The surface that the antibody covered on its target, a transcription factor zinc-finger domain-containing protein from Kocuria, took in an acidic, cysteine-bearing loop and a more hydrophobic stretch where a proline-rich loop joined two helical segments. No structure or outcome here was measured: the complexes were computed, and the effect of each swap was inferred from its modelled interface.

The target sequence was: MNPDECPACDTGVLATWQVNATNETIRVCDECDGVWEATDELPGPPLTTIEQFLLLRSRPPLWSELHRLDEAPAS

The starting Fv, numbered sequentially along each chain, was: VH: EVQLVESGGGLVQPGGSLRLSCAASGFNASYYAMHWVRQAPGKGLEWVGWIYAAFGYIDYADSVKGRFTISADTSKNTAYLQMNSLRAEDTAVYYCARLTSKSSYWGQGTLVTVSS VL: DIQMTQSPSSLSASVGDRVTITCRASQDIYKKLAWYQQKPGKAPKLLIYSASRLQSGVPSRFSGSGSGTDFTLTISSLQPEDFATYYCQQKYDLPFTFGQGTKVEIK

Modelled complex:
Amino acid sequence: MNPDECPACDTGVLATWQVNATNETIRVCDECDGVWEATDELPGPPLTTIEQFLLLRSRPPLWSELHRLDEAPAS
Amino acid sequence: EVQLVESGGGLVQPGGSLRLSCAASGFNASYYAMHWVRQAPGKGLEWVGWIYAAFGYIDYADSVKGRFTISADTSKNTAYLQMNSLRAEDTAVYYCARLTSKSSYWGQGTLVTVSS
Amino acid sequence: DIQMTQSPSSLSASVGDRVTITCRASQDIYKKLAWYQQKPGKAPKLLIYSASRLQSGVPSRFSGSGSGTDFTLTISSLQPEDFATYYCQQKYDLPFTFGQGTKVEIK
């Protein structure tokens, strides 16, 4: 199994993100918004969605609350 | 069944005020991001602002910031758009919407006309 | 603000045609893009979310693609009910801006 394939929706790709406010590292599906801890074994169910994840940390549910790791900016 | 019903639109003179209501049913509106989107006659959609009432998030487009206020009354399951210092360019159909990453529910819209 | 530029502003097409509409973001929005259809006098209807995911109840002739800054909505075989205006919206960051719209008209 490709470790970057989303096990929940089968079509999305997991990427690694860091939460700006907390510095937590998580893996998030780019299509279904499922969240896994960086150390979670796959395949397995997501913890939650990115919306709920951010709300539980008292952060607005915006993708701009995260930054992608190991990604060079396009500009 | 999720339903949103806007009300409060009408004709108002420039510099006037108007309050729009968005009555929600079928869900608790405090636990969803509730958006206001407007559309001037013959023009495209413009995001106006949002409220996520249970978590205290409110924000506005620059074009309305300082003039419009979004609020909610959780006991009535209703969101409000208070529009002050209205201008001709605020003439539009105003929609309220529950927008998530995977879904959208829209009201029927209410027309606001700002004209002398 | 993230600006969304749609192309074309309008097009004329016949039933059965393949129609392609593009949307460009002023910065990387990853796959955080929605496509809406709007008919006169009606609220917008969500067609595509997360750039490529078809909303429940939307016909399979609609498809979306793209990631980053360049996105495409495709109607593989245009039907009479598809004559409408189409909008993209980025859902990455506030304000959640729309493209200016693409009107699809009967030829």
């Amino acid at each position: 199994m490709n470790p970057d394939e989303c096990p929940a929706c089968d079509t999305g790709v997991l990427a690694t993100w860091q939460v700006n406010a907390t510095n937590e590292t998580i893996r998030v599906c780019d299509e279904c918004d499922g969240v896994w801890e960086a150390t979670d074994e796959l395949p397995g169910p997501p913890l939650t969605t990115i919306e709920q994840f951010l709300l539980l940390r008292s952060r607005p549910p915006l993708w701009s609350e995260l930054h992608r790791l190991d990604e060079a900016p396009a500009s | 069944e999720v339903q949103l019903v806007e009300s409060g639109g009408g004709l108002v003179q420039p510099g006037g005020s108007l309050r729009l209501s968005c009555a929600a049913s079928g869900f608790n509106a405090s636990y969803y991001a509730m958006h206001w989107v407007r559309q001037a006659p013959g023009k495209g959609l413009e995001w106006v602002g949002w409220i996520y009432a249970a978590f205290g998030y409110i924000d506005y487009a620059d074009s309305v910031k300082g003039r419009f206020t979004i609020s909610a009354d959780t006991s009535k399951n209703t969101a409000y758009l208070q529009m002050n210092s209205l201008r001709a360019e605020d003439t539009a159909v105003y929609y309220c919407a529950r927008l998530t990453s995977k879904s959208s529910y829209w009201g029927q819209g209410t027309l606001v006309t700002v004209s002398s | 603000d993230i600006q969304m530029t749609q192309s074309p502003s309008s097009l004329s097409a016949s039933v059965g045609d393949r129609v392609t509409i593009t949307c460009r973001a002023s910065q990387d929005i990853y796959k955080k893009l929605a496509w809406y259809q709007q008919k006169p006098g009606k609220a917008p209807k969500l067609l595509i979310y997360s750039a490529s995911r078809l909303q429940s109840g939307v016909p399979s002739r609609f498809s979306g693609s793209g990631s980053g800054t360049d996105f495409t909505l495709t109607i593989s075989s245009l039907q009479p009910e598809d004559f409408a205006t189409y909008y993209c919206q980025q859902k990455y960051d506030l304000p959640f801006t729309f493209g200016q719209g693409t009107k699809v008209e009967i030829k």

At the outset, heavy CDR-H2 lay along target L55 and S58 to L62, while light CDR-L3 met target L62 to S64. Heavy CDR-H3 and light CDR-L1 and CDR-L2 surrounded the acidic loop region, target D30 to D33. Each mutant was made from the running best and compared with it.

With light S52G applied, predicted binding to the target was maintained. The CDR-L2 serine had hydrogen-bonded to target E31, whereas glycine made no lasting contact. That bond appeared dispensable, perhaps because light K31 and R53 already paired with the same glutamate. The starting design remained the running best.

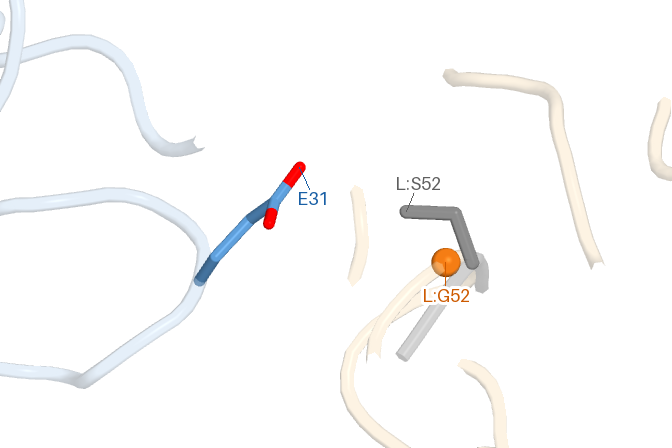
Light S52G is shown beside target E31, with the old side chain gray, the new one orange and target residues blue. The close-ups each come from a single predicted structure, whose polar contacts are dashed; the discussion ignores those that don't recur across predictions.

Computationally, the mutant carrying heavy Y57W bound better than the running best. The CDR-H2 tyrosine had rested against target R59, P60 and P61 and hydrogen-bonded to the backbone of S58 and R59. Tryptophan gave up those bonds but spread across target L55 and S58 to P61. Nearby, heavy F55 reached target S58, heavy S101 replaced heavy Y52 as the hydrogen-bond partner of target E51, and heavy W50 left target P61. Proline rings stack well against aromatic faces, so the broader indole probably suited this loop. The swap was carried forward.

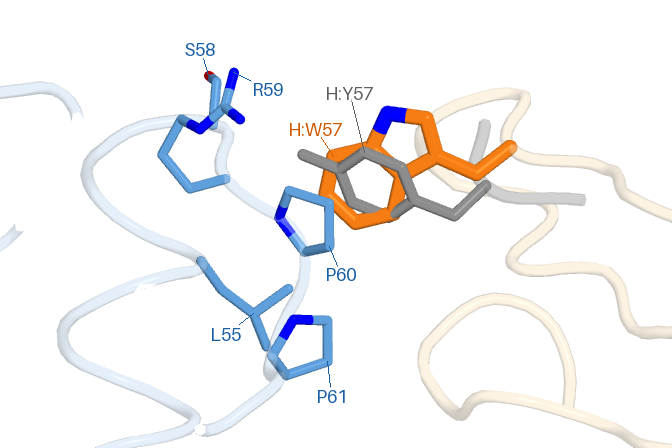
Heavy Y57W is shown with target L55 and S58 to P61.

The predicted effect of heavy F55M was to leave binding about as it was. Phenylalanine had lain against target L55 and S58; methionine kept only S58, and heavy Y52 lost its contact with target P61. A flexible nonpolar chain seemed an adequate substitute for the ring, but the swap was not kept.

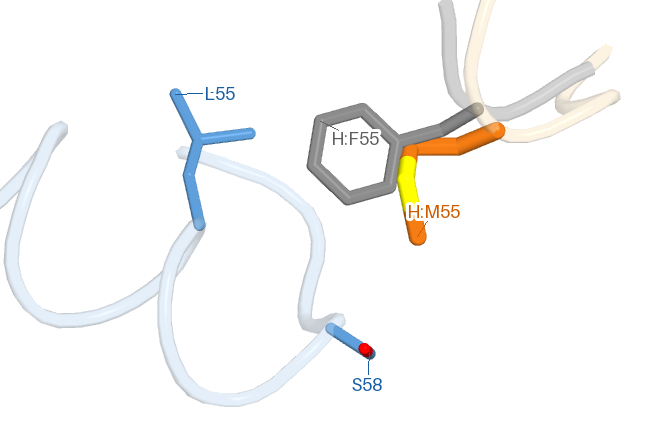
Heavy F55M is shown with target L55 and S58.

With heavy S101K + light Y49E applied, binding was expected to be reduced. In CDR-H3, serine had hydrogen-bonded to target D33 and E51. Lysine formed a salt bridge with D33, touched C32 and bonded to the E31 backbone, but let go of E51. Heavy K102 lost its bond to the target C32 backbone, and light R53 its polar links to target T11 and E31. Light position 49, in the framework, made no stable contact before or after. The lysine may have disturbed its neighbours, or the added glutamate may have been unwelcome near an acidic surface. Both were discarded.

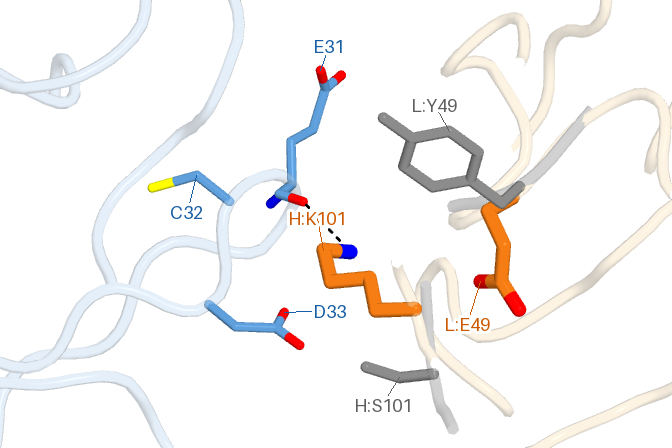
Heavy S101K + light Y49E is shown with target E31, C32 and D33, the old binder overlaid on the new pose.

The mutant carrying heavy Y52W + heavy T100H + light S52N bound much less favorably in the model than the running best. Locally little changed: tryptophan covered target L55 and P61 as tyrosine had, histidine only grazed the target, as threonine had, and asparagine retained the bond to target E31. Although light K31 gained a salt bridge to target D30, heavy F55, W57 and S101 lost contacts with target S58, P61 and D33, respectively. The two bulkier heavy-chain residues may have displaced their neighbours, though no swap could be blamed alone. None was kept.

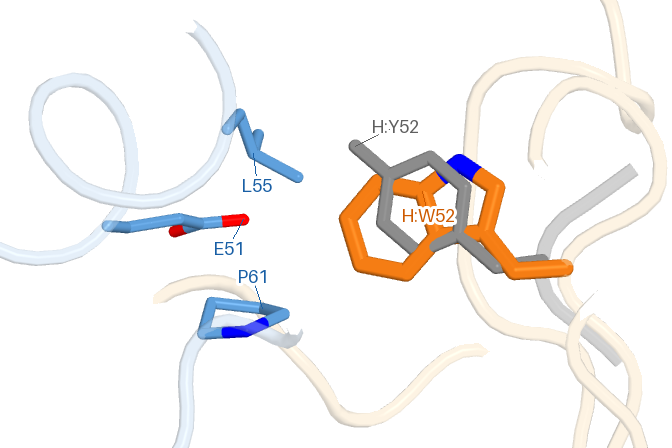
Heavy Y52W is shown with target E51, L55 and P61.

What heavy Y52M + light Y30F + light S50K did to predicted binding was weaken it. Methionine preserved the packing on target L55 and P61, and phenylalanine that on target W17. The CDR-L2 serine had sat against target E31 and bonded to its backbone; lysine bonded to the backbone of both D30 and E31 and formed a salt bridge with D33. Meanwhile, heavy S101 lost target E51 and heavy F55 lost target S58. Complementary charge apparently did not make up for the other changes, and the set was dropped.

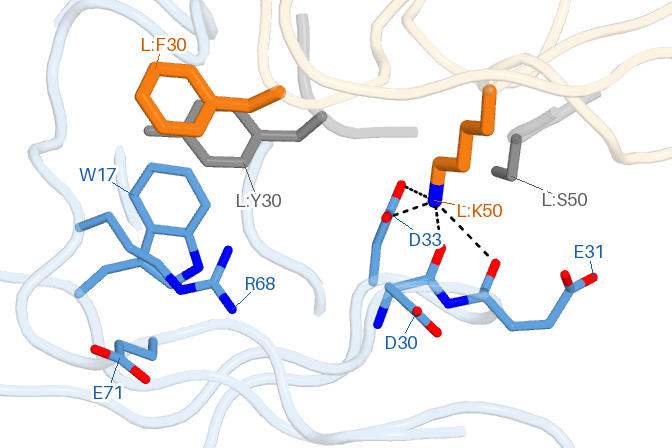
Light S50K and light Y30F are shown with target residues including W17, D30, E31 and D33.

With light Y92D applied, modelled binding was sharply reduced. The CDR-L3 tyrosine had packed against target W63 and S64. Aspartate retained the main-chain hydrogen bond to S64 but none of the packing. Light K31 and S50 each lost a contact with target E31, although K31 gained a salt bridge to target D30. Replacing a ring with a short, charged group beside a tryptophan probably removed important nonpolar burial, and the swap was rejected.

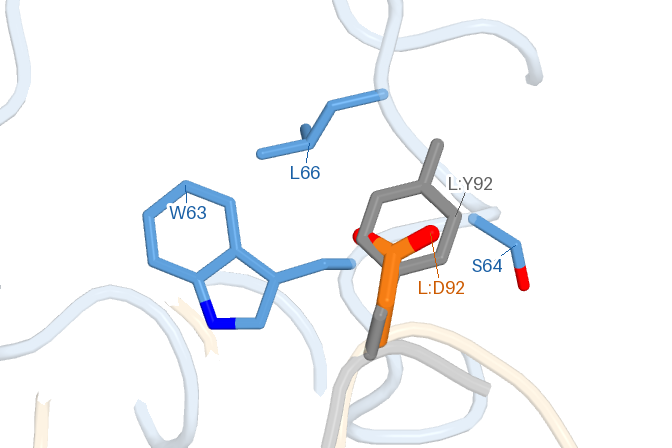
Light Y92D is shown with target W63, S64 and L66.

Computationally, the mutant carrying light Y30S + light Y92F compared favorably with the running best. Serine in CDR-L1 only brushed target W17, against which tyrosine had rested. Phenylalanine at light 92 now reached W17 while still covering target W63 and S64, with main-chain bonds to both. Light D28 also gained a salt bridge to target R68. The smaller residue plausibly made room for one ring to engage both tryptophans, although the swaps were not tested separately. Both were carried forward.

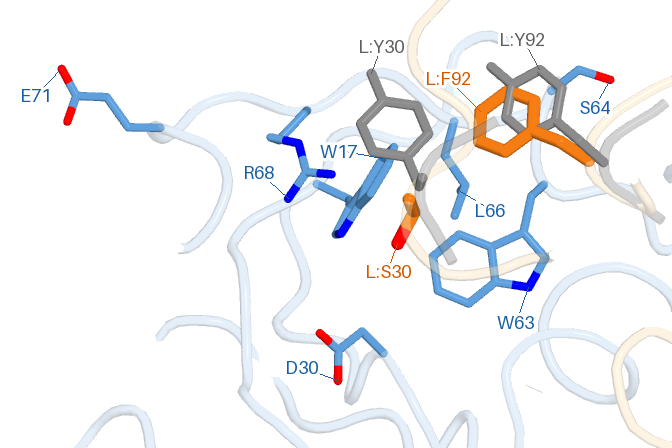
Light Y92F and light Y30S are shown with target residues including W17, W63, S64 and R68.

The computed effect of heavy A33G + heavy T100N + heavy K102L was to strengthen binding. Heavy position 33, in CDR-H1, had no persistent contact in either form. In CDR-H3, asparagine made a hydrogen bond to target E51, which threonine had scarcely reached, while heavy S101 gave up its bonds to that residue. Leucine lost the lysine's bond to the target C32 backbone but packed on both C32 and D33. An amide is a good donor to a carboxylate, and leucine may have suited the nonpolar cysteine, but the credit could not be divided. All three entered the running best.

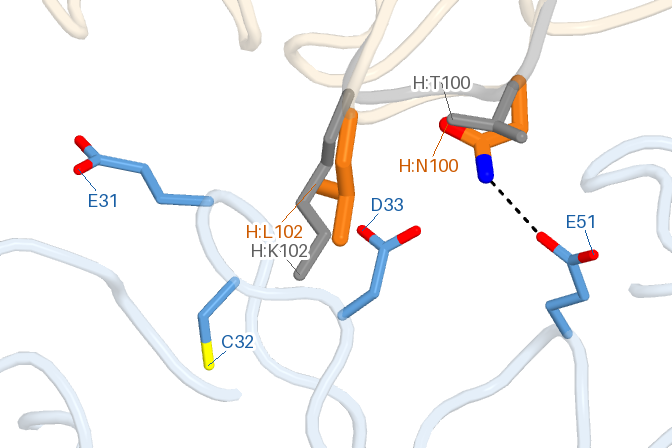
Heavy K102L and heavy T100N are shown with target E31, C32, D33 and E51.

With light S50Y applied, binding was predicted to fall steeply. Tyrosine lay across target E31, C32 and D33 and hydrogen-bonded to D33, yet the serine's bond to the E31 backbone disappeared. Heavy L102 lost its packing on target D33, while heavy N100 gained some on target E51. The ring probably crowded a site better suited to a small residue, so serine was retained.

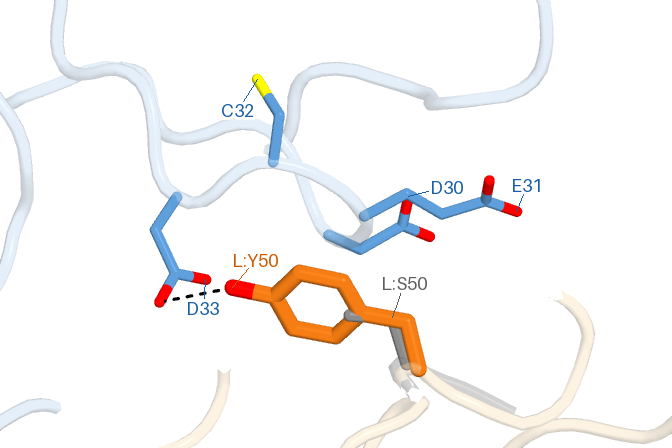
Light S50Y is shown with target D30 to D33.

In the model, the mutant carrying light S52R + light L94I bound comparably to the running best. Arginine replaced the serine's hydrogen bond to target E31 with a salt bridge and also touched target T11. Isoleucine, in CDR-L3, met target L62 just as leucine had. Together with the earlier glycine mutant, this suggested that light position 52 mattered little, with E31 already well supplied with partners. Neither swap was adopted.

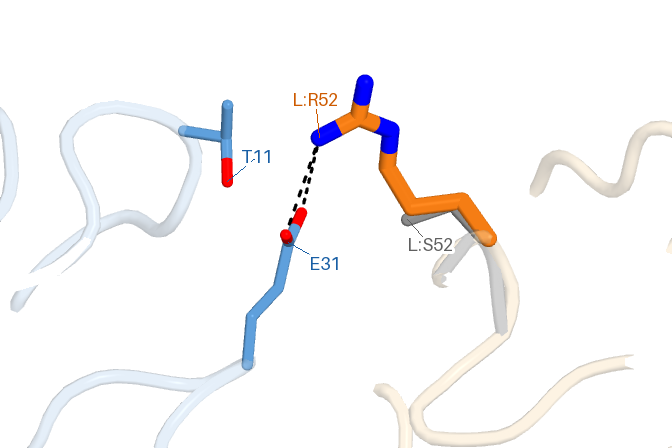
Light S52R is shown with target T11 and E31.

What light S30V + light K31P + light L94F did to modelled binding was weaken it. Valine added target D30 to the serine's contact with W17, and phenylalanine stayed on target L62. Proline still touched target D30 but lacked the lysine's packing and salt bridge with target E31. Light F92 lost target W17, light D28 lost target R68, and heavy Y52 lost target P61. Removing a charge partner and reshaping CDR-L1 could both have contributed, and the set was discarded.

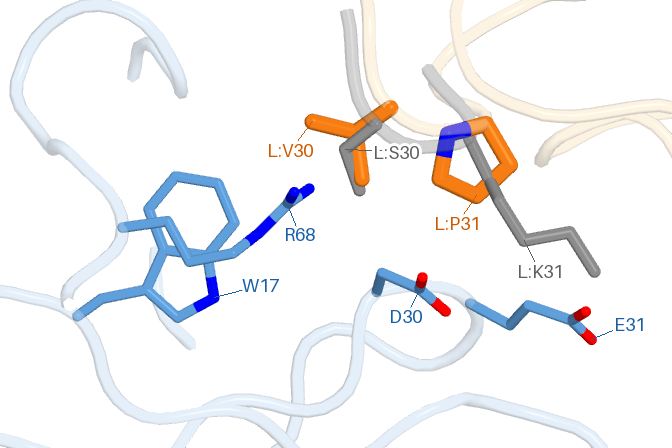
Light S30V and light K31P are shown with target W17, D30, E31 and R68.

With heavy Y52K + light R53K applied, binding was presumably reduced, according to the prediction. The heavy-chain lysine kept contact with target L55 and P61 and added a salt bridge to target E51. The light-chain lysine reproduced the arginine's contacts with target T11 and E31. Heavy F55 slipped from target S58, and light S30 from target W17. These contacts did not clearly explain the decline, though a charged chain may have been a poor substitute for a ring against leucine and proline. Neither swap was kept.

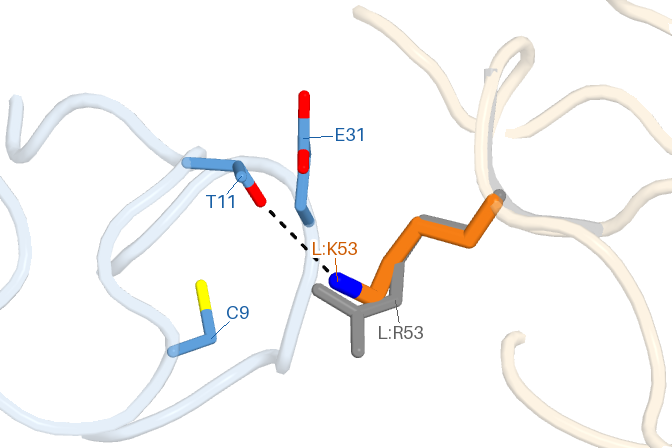
Light R53K is shown with target C9, T11 and E31.

Computationally, the mutant carrying heavy Y52F + heavy F55Y bound about as well as the running best. Both rings kept their partners, target L55 and P61 for heavy 52 and target L55 and S58 for heavy 55, and the new tyrosine bonded to the target L55 backbone. The placement of the hydroxyl thus seemed to matter little, and the running best was unchanged.

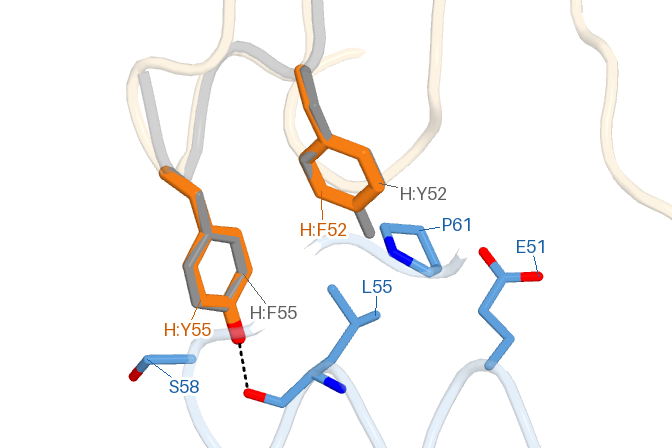
Heavy Y52F and heavy F55Y are shown with target E51, L55, S58 and P61.

The expected effect of light D93G was to leave binding essentially as it was. The CDR-L3 aspartate had packed against and hydrogen-bonded to target S64, which glycine only skimmed, while heavy W50 gained contact with target L62. The bond was either of little value or offset by that packing. The swap was not taken up.

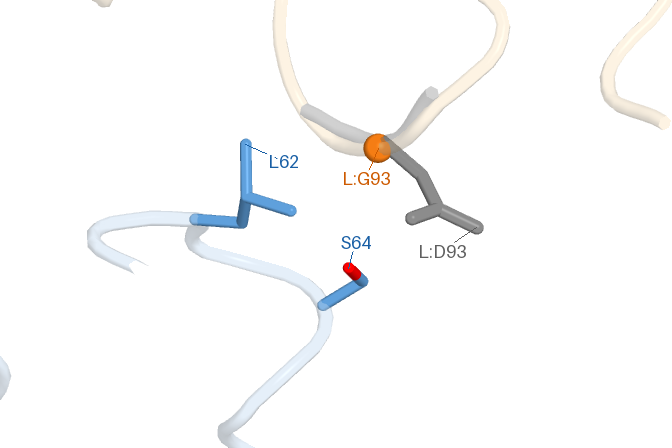
Light D93G is shown with target L62 and S64.

With light R53N + light F92L + light L94V applied, predicted binding was greatly reduced. Asparagine hydrogen-bonded to target E31 but lost the arginine's salt bridge and its bond to target T11. Leucine kept the main-chain bonds and the packing on target W63, but no longer packed on target W17 or S64, and light S30 also left W17. Valine still met target L62, as heavy W50 now did. The loss of ring packing echoed light Y92D, though the missing charge may have mattered too. The set was rejected.

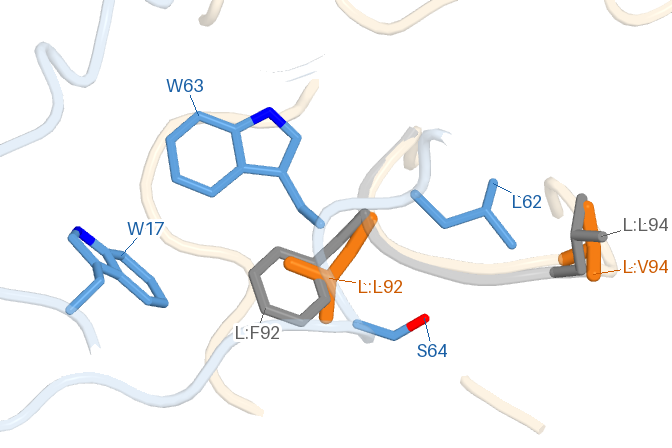
Light F92L and light L94V are shown with target W17, L62, W63 and S64.

The overall best design therefore carried heavy A33G + Y57W + T100N + K102L and light Y30S + Y92F. Its modelled interface was of high confidence, and it was predicted to bind far better than the starting Fv.

Its sequence was: VH: EVQLVESGGGLVQPGGSLRLSCAASGFNASYYGMHWVRQAPGKGLEWVGWIYAAFGWIDYADSVKGRFTISADTSKNTAYLQMNSLRAEDTAVYYCARLNSLSSYWGQGTLVTVSS VL: DIQMTQSPSSLSASVGDRVTITCRASQDISKKLAWYQQKPGKAPKLLIYSASRLQSGVPSRFSGSGSGTDFTLTISSLQPEDFATYYCQQKFDLPFTFGQGTKVEIK

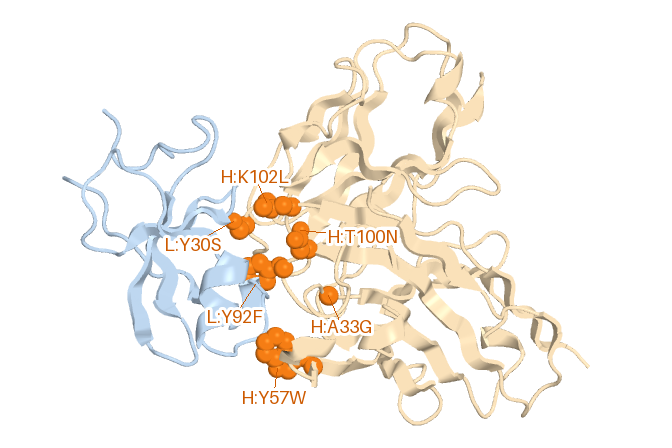
The whole final complex is shown with the target pale blue, the binder pale orange and the side chains that differ from the start as orange spheres.

Taken together, the predictions favored aromatic packing at two sites: tryptophan at heavy 57 across target L55 to P61, supported by tyrosine or phenylalanine at heavy 52, and a ring at light 92 against target W63, preferably phenylalanine with a small residue at light 30 so that it also reached target W17. At the acidic loop they favored a small polar residue at light 50 and, on evidence from combined swaps only, positive charge at light 31 and 53. In CDR-H3, again without individual tests, they favored asparagine at heavy 100 facing target E51, serine at heavy 101 facing target D33, and leucine at heavy 102 against target C32. Light 52 and 93 and heavy 55 tolerated change. The clearest things to avoid were aspartate at light 92 and a bulky ring at light 50, and no mutant that introduced a lysine to make a new salt bridge was predicted to bind better.